Client: The target is an SRPBCC family protein from Haliscomenobacter sp.: MDHQNPFPFVLSRLLPHSPAAVFAAWTEPQALAAWWGPASHQTLVQQLDLRPGGFFHYCHQGPDGAQLWGRFEYLDISAPAQLSFINAFSDENRGLVPAPFGMPWPTEMYNVLSLSTEENGHCRMTLQARAHHATPEEEANYLAMVGSMVQSFGQTFDRLEGYLGLGGSGIPGLR

The starting design is a 65-residue minibinder: VKLRFINKMSPEARDIFLRRFRKLRKALREARRRGDKRGTRKAIAALRYLFYFFGLPYYYDYYLE

Structure prediction before any mutation:
């Protein structure tokens, strides 16, 4: 009997693009700069080293100059089907920092991106995440807020779909 | 300012969000009253990230007046 930690965060989209195109959008600096992050923020890619143990180090800069630094630490890379990484808040030197919420919150989140082909060559993109090395109170707060995070990340995935589609719909060539 | 998105939250999530939001808004008001520029920027940044993760990014403009 296999025992695996459950993923309380799950967000899935069916995309009219190949898994390879979706994987490239998650792993190329110019793509991540275009779609990764909140609306009204510019994402600045400080470093992207796509290998196990490598980092994607980034900054979301708001219109008033406020900055949120973050990072992925890559774990497993199986292009174009799967990517796993630890996402965390960071400082500008890539160090771990606590979330800026002033409440117990996981410093690190384990993420698995899975890309599979469905009919017509469309990609089923699924992001699963859980708290990583969290205290019981941090875990409880994370679990309580999962529904809100799924909704907010859905808007980030809308930006990804816009990037992939070039025309905003995500289905190019429909005339 | 209206926080309509909180109606889609569970009661527990809404309570957590509102308690944190109110504390940060109070900190922002106090920093502005004192003329504390660093404290003001810090409170604004914290509020933007609270909305980014839990309150949808486009709602933070309503809060920041």
């Amino acid at each position: 009997m296999d025992h695996q930690n459950p993923f309380p965060f799950v967000l899935s989209r069916l995309l009219p693009h190949s898994p390879a195109a979706v994987f490239a959008a998650w792993t190329e600096p110019q793509a991540l700069a275009a779609w990764w992050g909140p609306a009204s923020h510019q994402t600045l890619v400080q470093q992207l080293d796509l290998r196990p143990g490598g980092f994607f180090h980034y900054c979301h800069q708001g219109p008033d100059g406020a900055q949120l630094w973050g990072r992925f630490e890559y774990l497993d890379i199986s292009a174009p089907a799967q990517l796993s990484f630890i996402n965390a808040f960071s400082d500008e030197n890539r160090g771990l920092v606590p979330a800026p919420f002033g409440m117990p919150w996981p410093t690190e989140m384990y993420n698995v991106l899975s890309l599979s082909t469905e009919e017509n060559g469309h990609c089923r993109m699924t992001l699963q995440a859980r708290a990583h090395h969290a205290t019981p109170e941090e875990e409880a707060n994370y679990l309580a807020m999962v529904g809100s995070m799924v909704q907010s990340f859905g808007q980030t995935f809308d930006r990804l779909e816009g990037y992939l589609g070039l025309g905003g719909s995500g289905i190019p060539g429909l005339r | 300012v209206k926080l309509r998105f909180i109606n889609k939250m569970s009661p527990e999530a809404r309570d957590i969000f509102l308690r944190r939001f109110r504390k940060l808004r109070k900190a922002l008001r106090e920093a502005r009253r004192r003329g504390d520029k660093r404290g003001t920027r810090k409170a604004i940044a914290a509020l933007r990230y609270l909305f980014y993760f839990f309150g949808l990014p486009y709602y933070y403009d309503y809060y920041l007046e």

Where do they meet?

Consultant: The site combines the target's Pro100 to Trp105 loop, a helical stretch carrying Met145, Met149 and Phe153, and a flank around Asp64 and Leu68. The binder leans on this largely hydrophobic surface with helix 3, helped by helix 2. All structures and outcomes here are computed and would need experimental confirmation. Each variant is built on, and compared with, the best design so far, the incumbent.

Client: Tighter or looser binding after p.Phe54Ile and p.Tyr58Leu?

Consultant: Much looser, by prediction. In helix 3, the binder's Phe54 rests against target Phe101, Met103, Trp105, Met145 and Met149, while its loop residue Tyr58 grazes target Gln155. The variant cannot be placed reliably, so the cause is unclear.

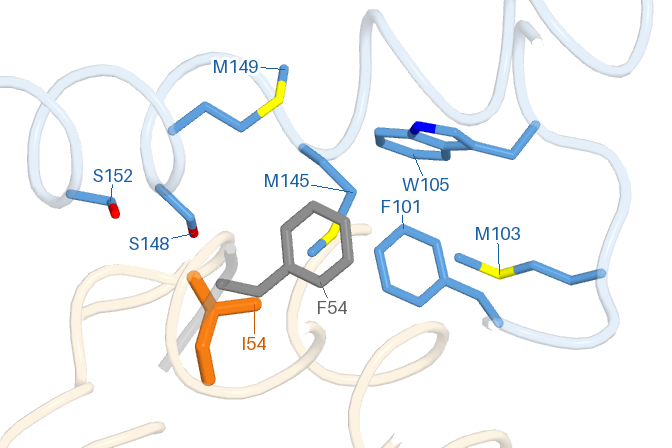
The p.Phe54Ile swap, old side chain gray and new orange, with target residues including Phe101, Trp105 and Met145 in blue. Only one of the repeated predictions is pictured each time, with dashes for its possible hydrogen bonds; the text goes by what most predictions agree on, which may be fewer bonds.

Client: Does the variant with p.Tyr49Trp and p.Leu50His lose affinity?

Consultant: Yes, a loss is predicted. In helix 3, binder Tyr49 meets target Leu68 and Pro100, and binder Leu50 meets target Phe101. Tryptophan adds bulk and histidine adds polarity against this greasy patch. Either might hurt, but no dependable structure emerges.

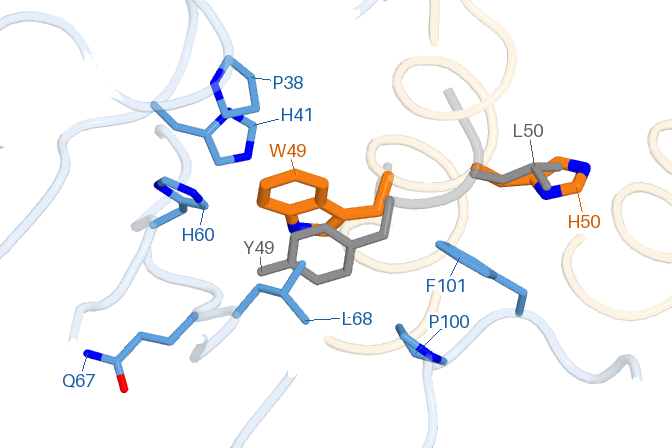
The p.Tyr49Trp and p.Leu50His swaps, with target Leu68, Pro100 and Phe101.

Client: Explain whether combining p.Ala46Asp, p.Arg48Glu, p.Phe53Leu and p.Phe54Trp gains or loses affinity.

Consultant: It loses predicted affinity, and its placement is uncertain. These helix 3 swaps put an acid near target Pro100, reverse the charge that pairs with target Asp64, and reshape both side chains that they replace against target Phe101. Any could contribute.

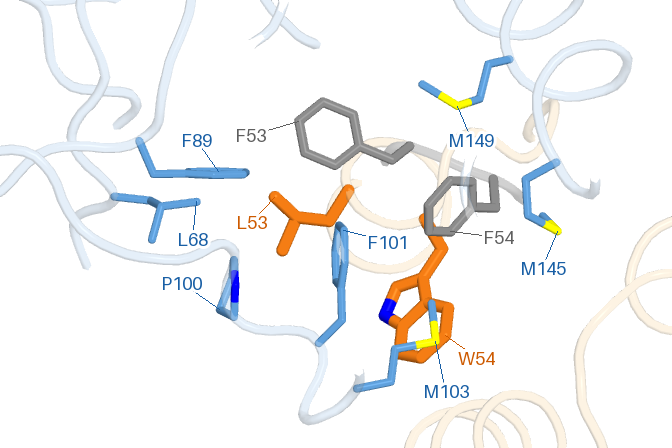
The p.Phe53Leu and p.Phe54Trp swaps, with target Phe89, Phe101 and Met149.

Client: Is binding enhanced by p.Met9Asn, p.Ala13Met, p.Leu56Ser and p.Pro57Thr?

Consultant: No, predicted binding is diminished. Binder Ala13, in helix 2, sits against target Met145, where methionine may be too long. The loop swaps put polar groups near target Ser148, Gln151 and Gln155. Without a trustworthy complex, their effects remain unknown.

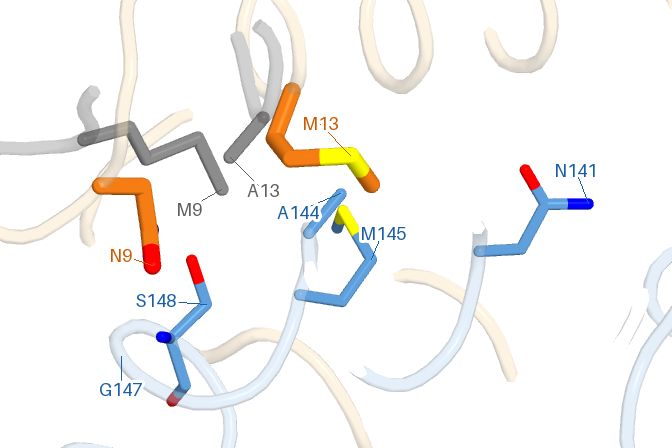
The p.Ala13Met and p.Met9Asn swaps laid onto the incumbent's pose, with target Ala144, Met145 and Ser148.

Client: I'm thinking about p.Arg48Tyr with p.Phe54Ala. Worth it?

Consultant: Probably, yes. A large gain in binding is predicted, and this becomes the incumbent. Binder position 48 trades its salt bridge to target Asp64 for packing against Pro38, His41 and Leu68, which suit an aromatic ring. Binder Ala54 gives up the phenylalanine's broad contact and only brushes target Met145 and Ser148. Meanwhile, binder Tyr52 shifts from target Gly37 and Pro38 to Ser152, suggesting that the helix settles differently. Neither swap can take sole credit.

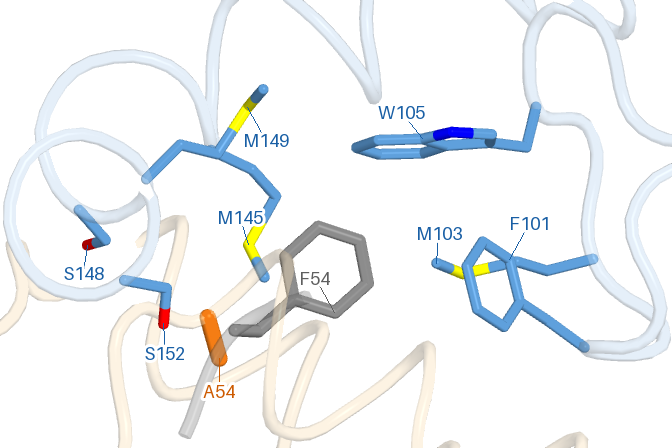
The p.Phe54Ala swap, with target Phe101, Met145 and Ser148.

Client: Does binding get worse or better with p.Ile44Val and p.Ala46Arg?

Consultant: Far worse, the predictions say. In helix 3, the shorter Val44 hardly reaches target Ala66. Binder Arg46 gains a hydrogen bond to the backbone of target Pro100 but loses alanine's contact with Phe101. Close nonpolar fit may matter more here than an added hydrogen bond.

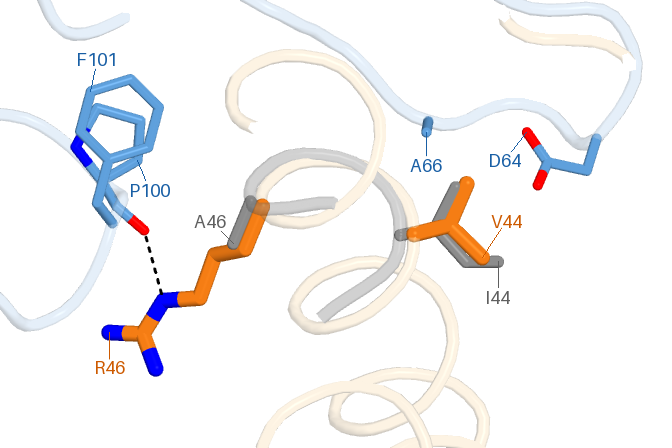
The p.Ala46Arg and p.Ile44Val swaps, with target Asp64, Ala66, Pro100 and Phe101.

Client: Tighter or looser after p.Glu12Met and p.Ile16Val?

Consultant: Looser, as modelled. In helix 2, Met12 still meets target Ala144, and binder Val16 keeps target Met103 while adding Met145. These contacts don't explain the decline.

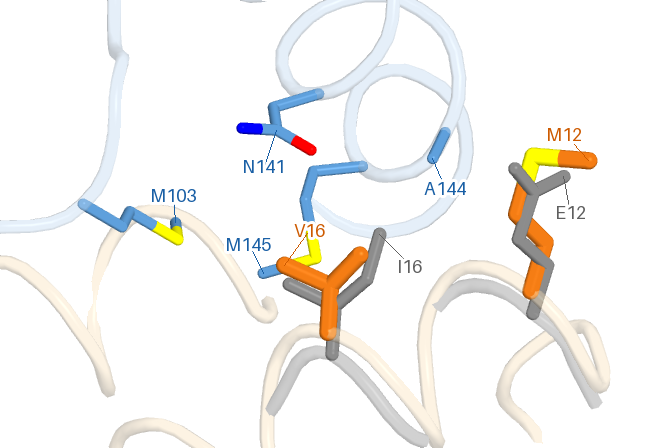
The p.Ile16Val and p.Glu12Met swaps, with target Met103, Ala144 and Met145.

Client: Does the variant with p.Arg20Tyr and p.Phe53Val lose affinity?

Consultant: No, it gains predicted affinity and becomes the incumbent. In helix 2, Tyr20 stays against target Gly102 and Met103 but gives up arginine's hydrogen bonds to the backbone of Phe101 and Gly102. Binder Val53 retains target Phe101, Trp105 and Met149 while losing Phe89. A smaller hydrophobic side chain seems sufficient there, though the source of the gain is unclear.

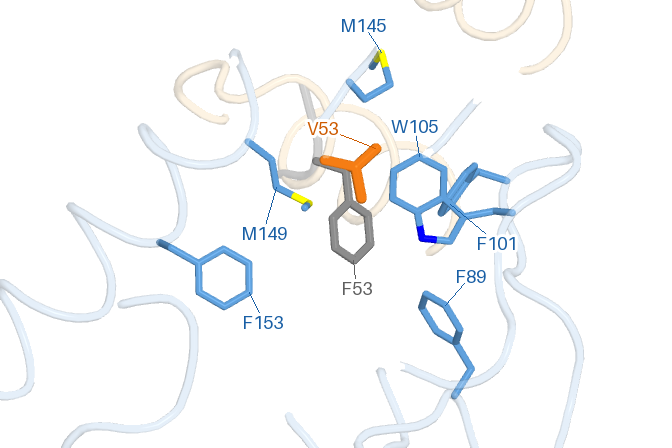
The p.Phe53Val swap, with target Phe89, Phe101, Trp105 and Met149.

Client: Explain whether p.Ala13Tyr with p.Leu24Val gains or loses affinity against the incumbent.

Consultant: It is computed to lose affinity. In helix 2, Tyr13 presses on target Ala144 and Met145, but binder Met9 and Glu12 lose their hold on that patch, perhaps displaced by the ring. Binder Val24 also keeps little of leucine's contact with target Phe101. New contacts from the binder's Pro57 and Tyr58 apparently don't compensate.

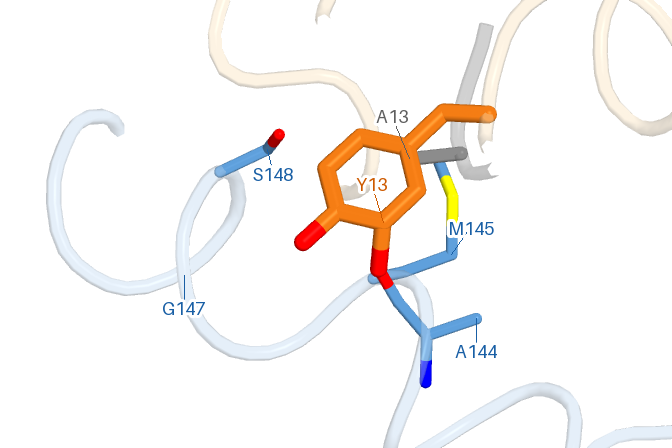
The p.Ala13Tyr swap, with target Ala144, Met145 and Ser148.

Client: Is binding enhanced by p.Tyr52Phe and p.Leu56Lys?

Consultant: No, predicted binding is essentially unaltered, so the incumbent stays. Lacking the hydroxyl, binder Phe52 loses a hydrogen bond to target Thr156 but remains against Ser152 and Phe153. The backbone of binder Lys56 bonds to target Ser152, while helix 3 loses some contact with target Pro100 and Phe101. These changes may cancel.

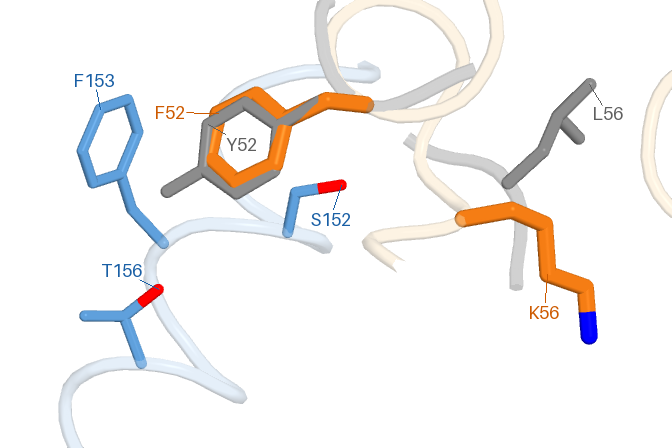
The p.Tyr52Phe and p.Leu56Lys swaps, with target Ser152, Phe153 and Thr156.

Client: How about p.Ala13Met, p.Tyr20Gln, p.Ala45Val and p.Ala54Pro? Worth it?

Consultant: Probably not; binding is predicted to fall sharply, with no convincing bound arrangement. The binder loses its ring against target Gly102 and Met103, and gains bulk near target Met145 and Leu68. Proline, lacking a backbone amide hydrogen, could also distort helix 3, but no single cause is isolated.

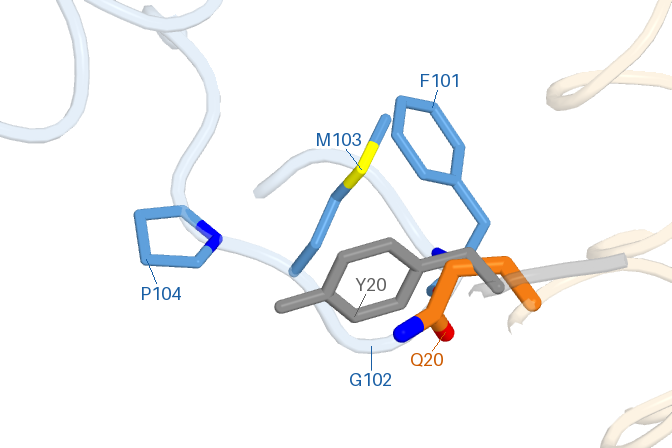
The p.Tyr20Gln swap, with target Phe101, Gly102 and Met103.

Client: Does binding get worse or better with just p.Tyr20Gln and p.Tyr52Phe?

Consultant: Most likely neither, by prediction, and the incumbent stays. Binder Gln20 touches target Met103 and hydrogen-bonds to the Phe101 backbone, although binder Leu24 and Ala46 lose contact with that residue. Binder Phe52 keeps the ring's packing. Glutamine's tolerance here suggests that the previous variant's trouble lies in its other swaps.

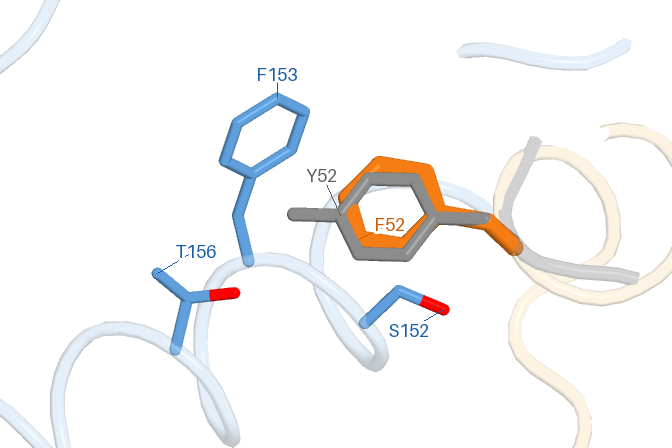
The p.Tyr52Phe swap, with target Ser152, Phe153 and Thr156.

Client: Tighter or looser after p.Ala13Asp, p.Arg41Met, p.Ile44Met and p.Ala46Lys?

Consultant: Much looser is the expectation, and the binder has no clear placement. In the incumbent, Arg41 and Ile44 of helix 3 cover target Asp64 to Ala66. The alanine swaps bring charges beside target Met145, Pro100 and Phe101, plausibly a costly mismatch with nonpolar surfaces.

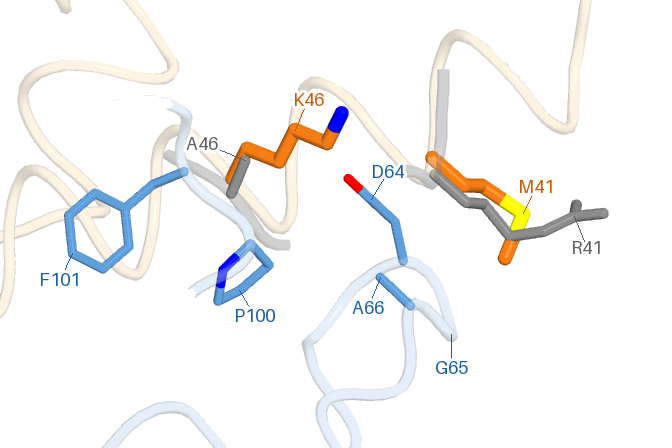
The p.Arg41Met and p.Ala46Lys swaps, with target Gly65, Pro100 and Phe101.

Client: Does combining p.Ile16Leu, p.Tyr49Gln, p.Tyr52Phe and p.Pro57Asp lose affinity?

Consultant: No, it gains computed affinity and becomes the incumbent. In the binder's loop, Asp57 touches target Ser152 and forms a salt bridge with Arg159, where proline has no lasting contact. Binder position 16 moves from target Met103 to Asn141 and Met145. Binder Gln49 keeps target Phe89, Pro100 and Phe101 but loses Leu68 and a hydrogen bond to the Trp69 backbone. Binder Phe52 again keeps its packing without the bond to target Thr156. The salt bridge is an attractive explanation, but it isn't tested alone.

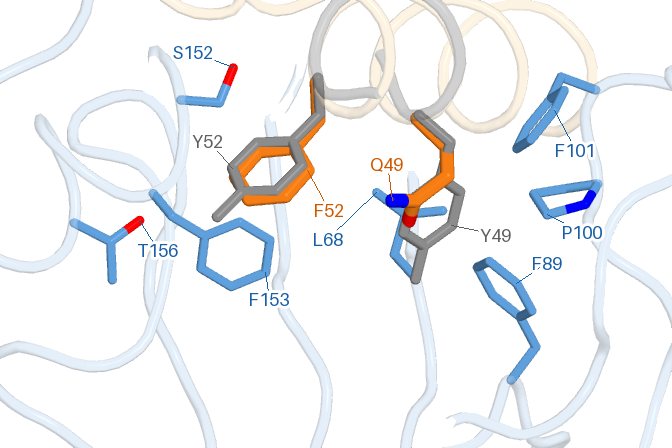
The p.Tyr49Gln and p.Tyr52Phe swaps, with target Phe89, Phe101, Ser152 and Phe153.

Client: Explain whether p.Lys23Arg with p.Ile44Lys gains or loses affinity.

Consultant: Neither; predicted affinity is conserved, and the incumbent stays. Position 23, in helix 2, makes no persistent target contact either way. Binder Lys44 exchanges packing against target Ala66 for a salt bridge with Asp64, apparently an even trade.

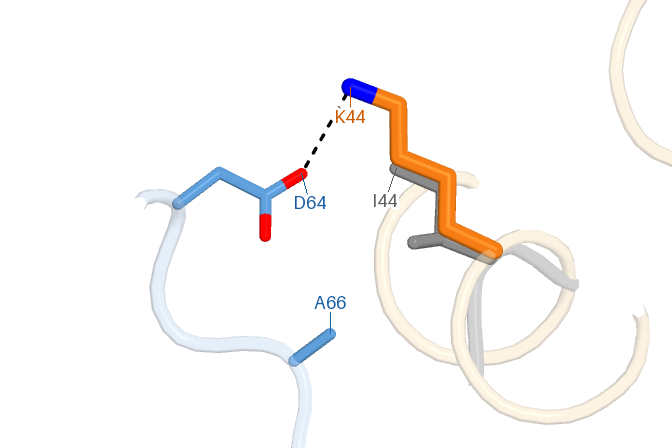
The p.Ile44Lys swap, with target Asp64 and Ala66.

Client: Is binding enhanced by p.Ile44Lys with p.Asp61His?

Consultant: No, modelled binding is essentially unaltered, so neither swap is kept. Binder Lys44 again pairs with target Asp64, and His61, in the binder's helix 4, gains a hydrogen bond to target Ser40. Such polar contacts may only repay the cost of displacing water.

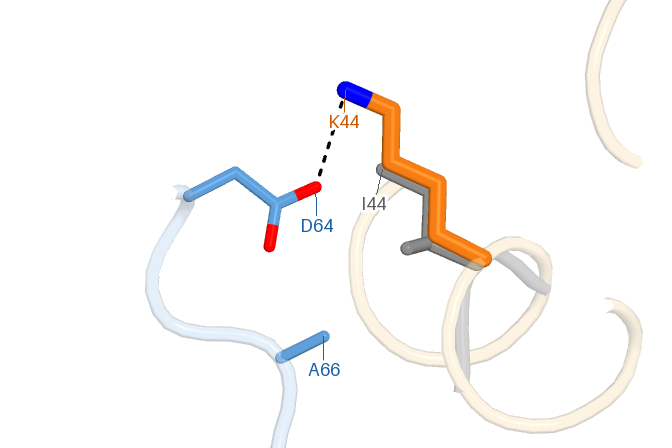
The p.Ile44Lys swap in this variant, with target Asp64 and Ala66.

Client: I'm thinking about p.Glu12Ile and p.Arg41Leu. Worth it?

Consultant: Not for binding; no real change is expected, and the incumbent stays. Binder Ile12 only skims target Ala144, where glutamate packs more fully. Binder Leu41 covers target Asp64, Gly65 and Ala66 as arginine does, suggesting that the charge is dispensable.

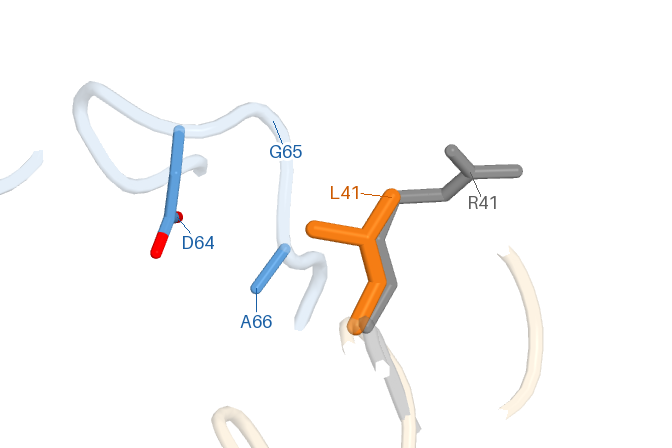
The p.Arg41Leu swap, with target Asp64, Gly65 and Ala66.

Client: Which design comes out best overall?

Consultant: The one carrying p.Ile16Leu, p.Arg20Tyr, p.Arg48Tyr, p.Tyr49Gln, p.Tyr52Phe, p.Phe53Val, p.Phe54Ala and p.Pro57Asp. It is predicted to bind far better than the start, with a confidently modelled interface: VKLRFINKMSPEARDLFLRYFRKLRKALREARRRGDKRGTRKAIAALYQLFFVAGLDYYYDYYLE

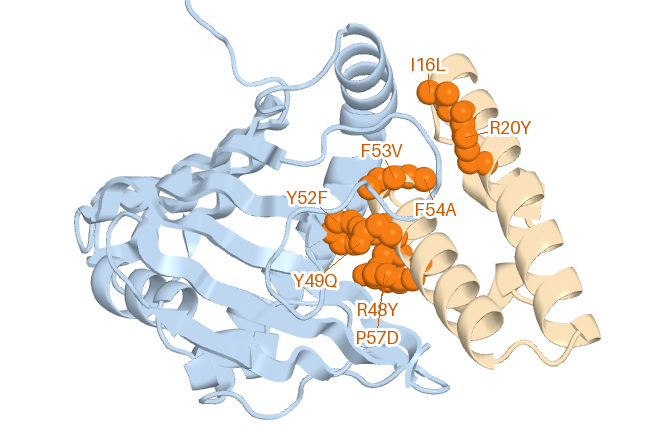
The whole final complex, target pale blue and binder pale orange, with side chains that differ from the start as orange spheres.

Client: So what does this target want from a binder?

Consultant: The predictions favor a mostly nonpolar helix 3 carrying the interface. That means aromatic rings at binder position 48, against target Pro38, His41 and Leu68, and at 52, against target Ser152 and Phe153, where the hydroxyl seems optional. Binder Gln49, Leu50 and Val53 gather around target Phe101. Bigger isn't always better: alanine at 54 accompanies Tyr48 in a large predicted gain, whereas isoleucine, tryptophan and proline there appear only in losing variants.

From helix 2, they favor leucines at 16 and 24, against target Met145 and Phe101 respectively, and tyrosine or glutamine at 20, beside target Met103. An acid at binder position 57 complements target Arg159, while extra polar contacts to target Asp64 or Ser40 bring no clear benefit.

They argue against bulk or charge at binder Ala13 and Ala46, and against shortening Leu24 or making Leu50 polar. Since every variant combines swaps, these preferences remain inferences.